A phenylalanine on one of the target's strands, flanked by aliphatic side chains and with acidic loops nearby, is the landmark of this site. The target is a SnoaL-like domain-containing protein from the Terrabacteria group, and the binder is a nanobody. Every structure and every shift in binding described here comes from prediction, not measurement.

Target sequence: MQEMTELKTVMTGFYDALSSGDEAFMDALICRHAGVLGIGTDPDEWWEGHATLRSKMKTQMAEMGGSVRIVGSDPRAYAEGSVGWVADRPRFRLDDGTESPIRLTATFHKEQDAWKLVQFHVSVGVPNEELIGKELTV

Starting nanobody: QVQLVQSGGGLVQAGGSLRLSCAASVRLISIIKIGWYRQAPGKQRELVADIESDGKTNYADSGKGRFTISRDNAKNTVYLQMNRLKPEDTAVYYCHAIRIFSPSRNAWGQGTQVTVSS

Predicted complex (target, then binder):
Amino acid sequence: MQEMTELKTVMTGFYDALSSGDEAFMDALICRHAGVLGIGTDPDEWWEGHATLRSKMKTQMAEMGGSVRIVGSDPRAYAEGSVGWVADRPRFRLDDGTESPIRLTATFHKEQDAWKLVQFHVSVGVPNEELIGKELTV
Amino acid sequence: QVQLVQSGGGLVQAGGSLRLSCAASVRLISIIKIGWYRQAPGKQRELVADIESDGKTNYADSGKGRFTISRDNAKNTVYLQMNRLKPEDTAVYYCHAIRIFSPSRNAWGQGTQVTVSS
Repeated sequence: MQEMTELKTVMTGFYDALSSGDEAFMDALICRHAGVLGIGTDPDEWWEGHATLRSKMKTQMAEMGGSVRIVGSDPRAYAEGSVGWVADRPRFRLDDGTESPIRLTATFHKEQDAWKLVQFHVSVGVPNEELIGKELTV
Repeated sequence: QVQLVQSGGGLVQAGGSLRLSCAASVRLISIIKIGWYRQAPGKQRELVADIESDGKTNYADSGKGRFTISRDNAKNTVYLQMNRLKPEDTAVYYCHAIRIFSPSRNAWGQGTQVTVSS
């Protein structure tokens, strides 16, 4: 496997599209084949398929309204053949400067000359000791 | 859609204390910032206090030293303890939350009246 700087640029583009509401970029980025999946931070955020994911990302962009940005940190990107994967700890940044970090992994498939988003998963870090003995939801 | 249900307001004499509660329909860990705004008649809504996802608290000058914001993750509830209340604290207090990566980024509670008599 090899480091893939192009995927770091693709991830920056994903963050910028979410932040600016670039629906055309987002729609073109999302892979159209079966198996596309987005996993958000809320228990019910398990979005299967291109149509569902596109719709949910459109809603997310509208809710951010240009007042919330996602700022990349230090994305780590690798590829093997036509498959790529990225991990990053981006931050949500509000207009007042408040930031909240999240953890992200994403997978890509290279279709012709473009990397297409196949799956992403975002989470919020919680100390393990805060979860012991508690009922969890996914 | 996040629901924020408020309680704990009412009438109190100057110098007294009240504790406001705001219960969220989602886990607090999924909320980037949650806190309290207030609006007195004829005034603009203003920040009172908020707490960020990492526990950092922020206070407006009007309540600094008298008000304490806290949260109970197990109950998905945020509290505003208001001590040494003054008549100028009289207002409708609104709970407000901003969520991480959610279709419903902003949510407001229904409002609760706080009245401080002299």

Numbering runs sequentially along each chain, with no antibody scheme. At the start, the binder's CDR3 lays I100 and F101 against that phenylalanine, target F92, while R99 pairs with target D42. In CDR1, I29 and I32 make nonpolar contacts and K33 forms a salt bridge with target D96. Each design alters the best binder so far, the incumbent, and is compared with it.

Edited by I29M+R105S, the binder is predicted to hold the target about as strongly as before. In CDR1, I29 rests on target V124 and V126, whereas methionine keeps only V126. In CDR3, serine gives up the arginine's hydrogen bonds to target E63 and S67 and hardly reaches the surface. Framework A74 gains a backbone hydrogen bond to target K134. Either the lost contacts matter little or the gain offsets them. The starting design stays.

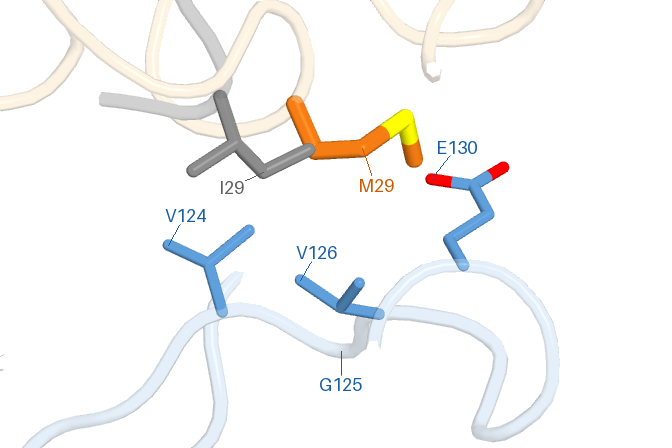
I29M near target V124 and V126, with the old side chain gray, the new one orange and target residues blue. Throughout, dashed lines are the polar contacts of just the one model drawn; the description keeps to bonds found in a majority of the models.

With E52D+F101N, the incumbent is expected to be roughly matched. The shorter aspartate in CDR2 nearly loses touch with target T98. The binder's F101 lies against target Q60, F92 and V122; asparagine lets go of V122, stays on F92 and hydrogen-bonds to Q60. A neutral polar group may thus make up for some lost packing. Neither change is kept.

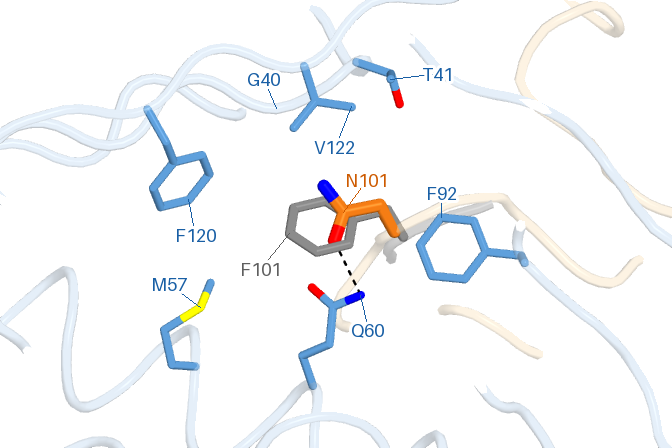
F101N among target Q60, F92 and V122.

I'd call I32K+S104Y a predicted loser for binding. The binder's I32 sits on target L94 and S100, while S104 in CDR3 only brushes target E63. The variant cannot be placed reliably, so its new contacts are unknown. A lysine charge beside a leucine is plausibly costly, but the bulky tyrosine could also be responsible.

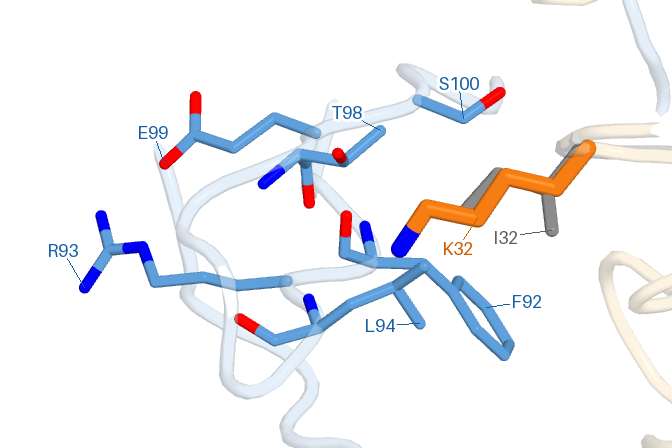
I32K near target L94 and S100, with the variant laid onto the earlier design's pose.

The complex bearing I29V+S102R is likely tighter than the incumbent's. In CDR3, S102 merely grazes target Q60 and E63. Arginine reaches far enough to form a salt bridge with target E45, hydrogen-bond to Q60 and lie against E63, a natural fit for an acidic patch. Valine at binder position 29 keeps only target V126, while the binder's I32 adds target F92, T98 and E99. The arginine is the likelier cause, though the changes arrive together. Both are carried forward.

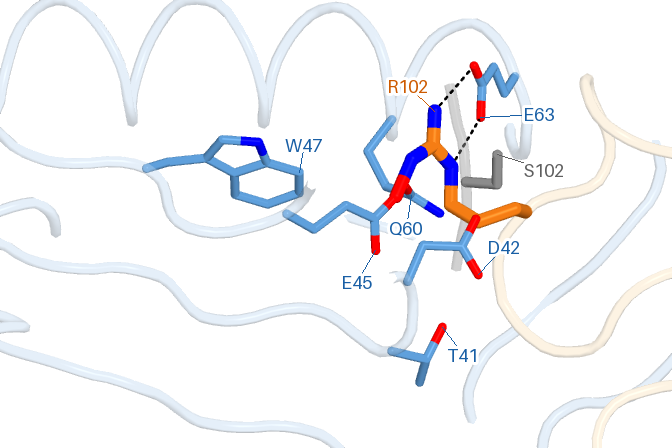
S102R beside target D42, E45, Q60 and E63.

Add E52D+S104R, and the binder is predicted to bind more strongly again. The binder's D52 surrenders the glutamate's hydrogen bond to target T98. At position 104, serine's hydrogen bond to target E63 gives way to one from arginine to the backbone of target G65. Elsewhere, the binder's V29 picks up target V124, and framework N73 hydrogen-bonds to target E130. Extra positive charge near acidic residues may help, but the gain belongs to the pair, and this design becomes the incumbent.

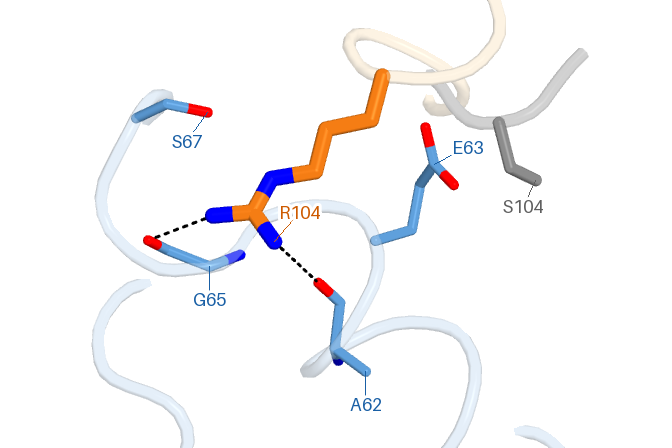
S104R near target E63 and G65, with the old binder laid onto the new pose.

If R27S+K33M goes ahead, the incumbent is expected to remain the better binder by far. Both changes strip positive charge from CDR1, where R27 hydrogen-bonds to the backbone of target E130 and K33 pairs with target D96. No dependable pose emerges. Methionine is about as long as lysine but cannot form a salt bridge, which may explain part of the drop.

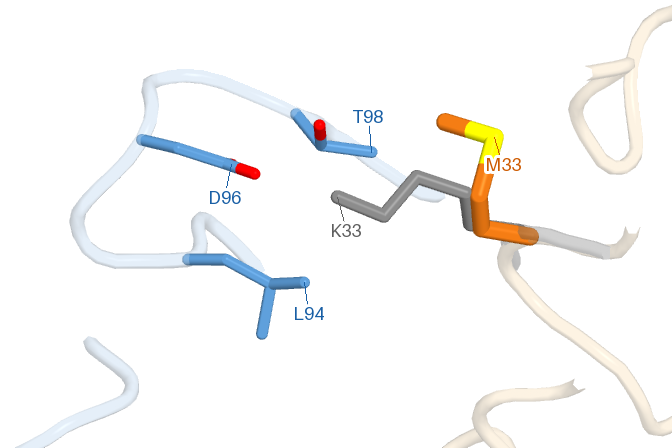
K33M beside target L94, D96 and T98.

On the prediction, I98L+P103D is a heavy loser. Both positions are in CDR3: I98 scarcely meets target L94, whereas P103 rests on target V68 and F92. The variant has no trustworthy placement. I suspect the aspartate, which would bring charge to a nonpolar patch and remove proline's restraint on the loop, although the leucine cannot be cleared.

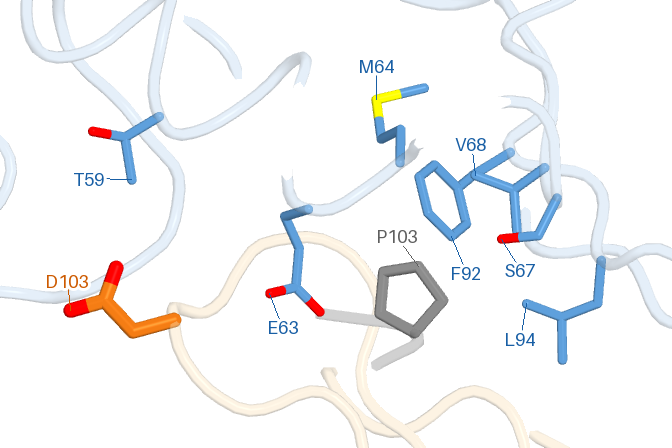
P103D near target E63, V68 and F92, with the variant laid onto the earlier design's pose.

With K33L+D52Y, the complex is likely far looser than the incumbent's. Leucine cannot replace the salt bridge from the binder's K33 to target D96, and tyrosine adds a large ring where D52 has only a glancing contact with target T98. The pose is too uncertain to read. Losing K33 is the feature shared with R27S+K33M, though crowding by tyrosine may contribute.

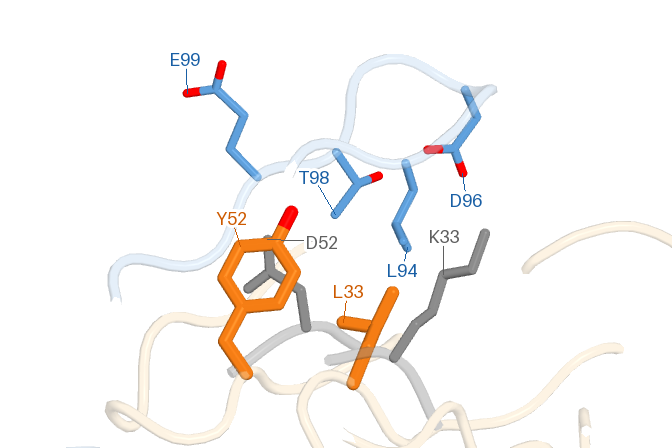
K33L+D52Y near target L94, D96, T98 and E99.

Given D54E+R99K, the binder is predicted to bind more strongly. In CDR2, D54 has no lasting contact, but glutamate, one methylene longer, forms a salt bridge with target R91 and lies on target P101. In CDR3, lysine preserves the arginine's pairing with target D42. The binder's I100 trades target S100 for I102, while its F101 leaves target I70 and its R104 loses the hydrogen bond to target G65. The added reach of glutamate is the simplest explanation. Both changes join the incumbent.

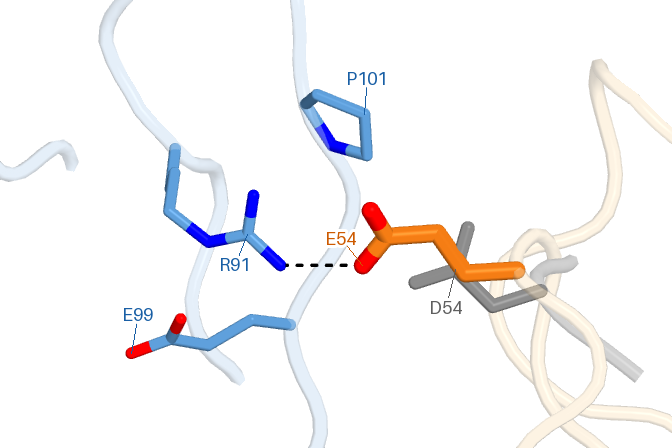
D54E beside target R91, E99 and P101.

Against F101P+R104K, the incumbent is expected to win by a wide margin. The binder's F101 now touches target T41, Q60, F92, I102 and V122. Proline retains Q60 and F92 but loses the rest, and the binder's P103 comes away from target E63 and F92. Lysine at 104 reproduces the arginine's contacts with target A62 and E63, so suspicion falls on proline. Since asparagine was tolerated in an earlier background, a distorted loop may matter as much as the missing ring.

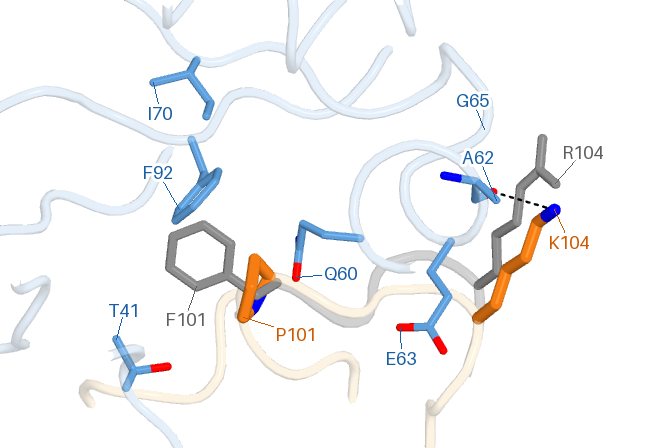
F101P+R104K among target T41, Q60, A62, E63 and F92.

I'd rate E54D+R102S a large predicted loss. This design undoes two adopted changes. The binder's D54 falls out of contact with target R91 and P101. Its S102 keeps a backbone hydrogen bond to target Q60 but forfeits the arginine's salt bridges, which by now involve both target D42 and E45. Its P103 also slips off target E63 and F92. The result supports long, charged side chains at these positions without apportioning the loss between them.

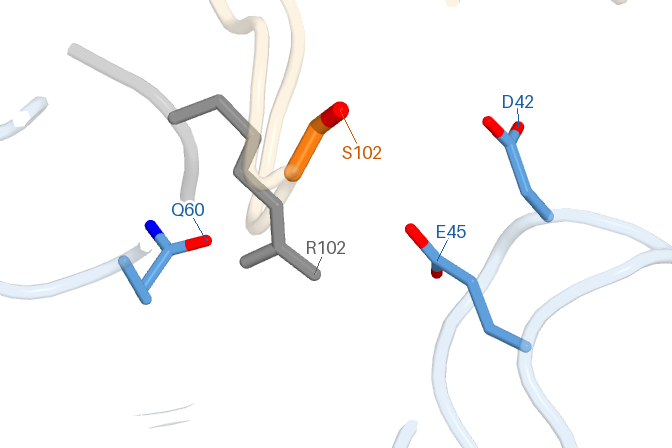
R102S near target D42, E45 and Q60, with the old binder laid onto the new pose.

The complex with S53K+I100F is likely much looser. In CDR2, serine's hydrogen bond to target S100 disappears, and lysine lies against target V124 instead. In CDR3, phenylalanine keeps the isoleucine's contacts with target F92, I102 and V124 and adds S100. Despite some other gains, CDR1 suffers: V29, I32 and K33 lose target V124, E99 and T98, respectively. The larger side chains may be nudging CDR1 away, a reminder that local packing can improve at the expense of the overall fit.

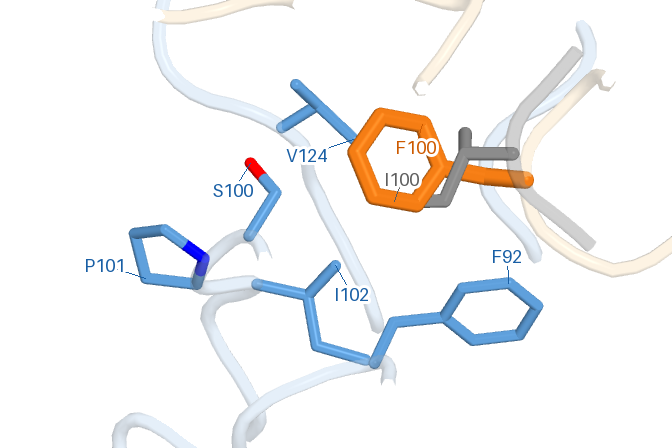
I100F among target F92, S100, I102 and V124.

Edited by I98H+R102F, the binder is predicted to bind far less strongly. Histidine replaces the binder's I98, which is only just in contact with target L94. Phenylalanine cannot supply R102's salt bridges to target D42 and E45 or its side-chain hydrogen bond to Q60. No convincing pose is found. Together with the serine variant, this suggests that position 102 needs charge as well as size, although histidine may do harm too.

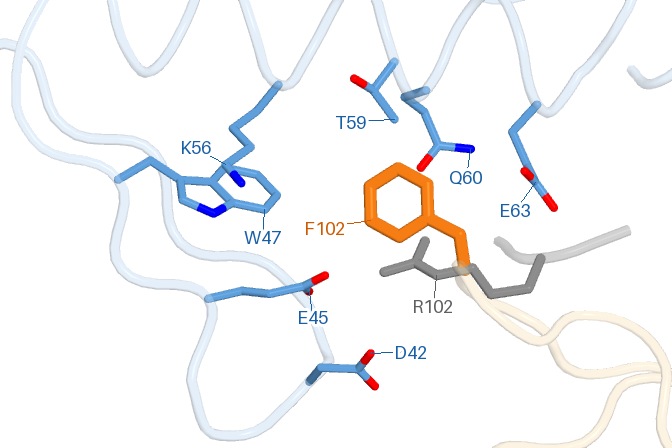
R102F near target D42, E45 and Q60, with the variant laid onto the earlier design's pose.

If K33L+F101D goes ahead, the incumbent is expected to stay far ahead. The binder again loses its salt bridge to target D96, and an aspartate replaces the ring that sits against target F92, I102 and V122. The modelled placement is unreliable. Unlike neutral asparagine, aspartate would bring a charge into largely nonpolar surroundings near target D42, so either change could account for the loss.

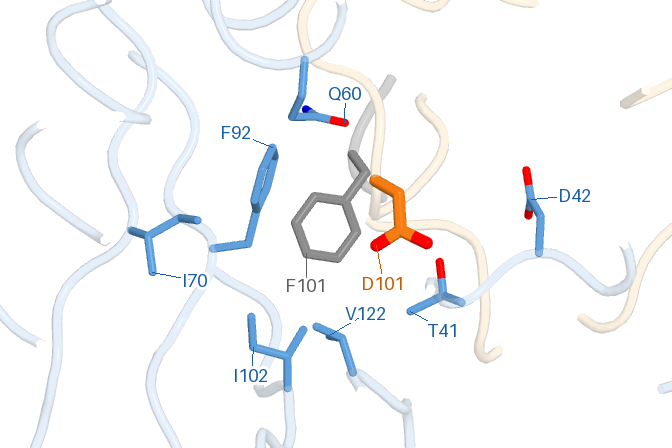
F101D among target D42, Q60, F92 and V122, with the variant laid onto the earlier design's pose.

I'd call R27F+P103R a loser for predicted binding. The binder's R27 now forms a salt bridge with target E130, which phenylalanine exchanges for packing on target L131 and K134. Arginine at binder position 103 keeps target V68 but loses the proline's contacts with E63 and F92. The new contacts apparently do not repay those losses, and the incumbent stands.

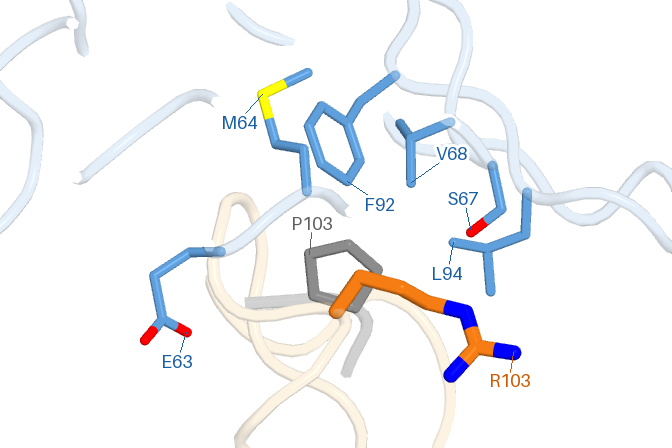
P103R near target E63, V68 and F92.

The best design overall carries I29V+E52D+D54E+R99K+S102R+S104R. It is predicted to bind far better than the start, with a confidently modelled interface.

Its sequence: QVQLVQSGGGLVQAGGSLRLSCAASVRLVSIIKIGWYRQAPGKQRELVADIDSEGKTNYADSGKGRFTISRDNAKNTVYLQMNRLKPEDTAVYYCHAIKIFRPRRNAWGQGTQVTVSS

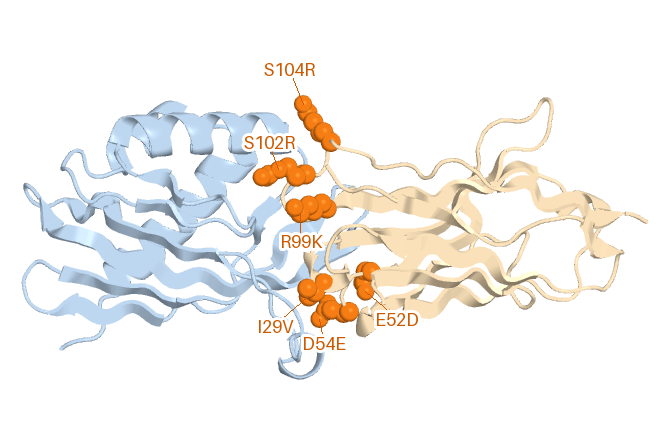
The whole final complex, with the target pale blue, the binder pale orange and side chains that differ from the start as orange spheres.

The predictions favor a nonpolar center surrounded by matched charges. The binder's I32, I100, F101 and P103 gather around target F92, while V29 covers target V124 and V126. Position 101 tolerates asparagine in an early design, but phenylalanine packs more broadly. Around this center, the favored side chains are long and charged: the binder's K33 for target D96, K99 for D42, R102 for D42 and E45, R27 for E130, and E54 for R91. A small polar residue at binder position 53 suits target S100, and arginine at 104 meets target A62 and E63.

The predictions argue against removing the positive charge at binder positions 27, 33 or 102, shortening E54, placing charge at 32, 101 or 103, putting proline at 101, and adding bulk at 52, 53 or 100. Because every design pairs its changes, these preferences are inferences, firmest where a pattern recurs, as it does for the binder's K33 and R102.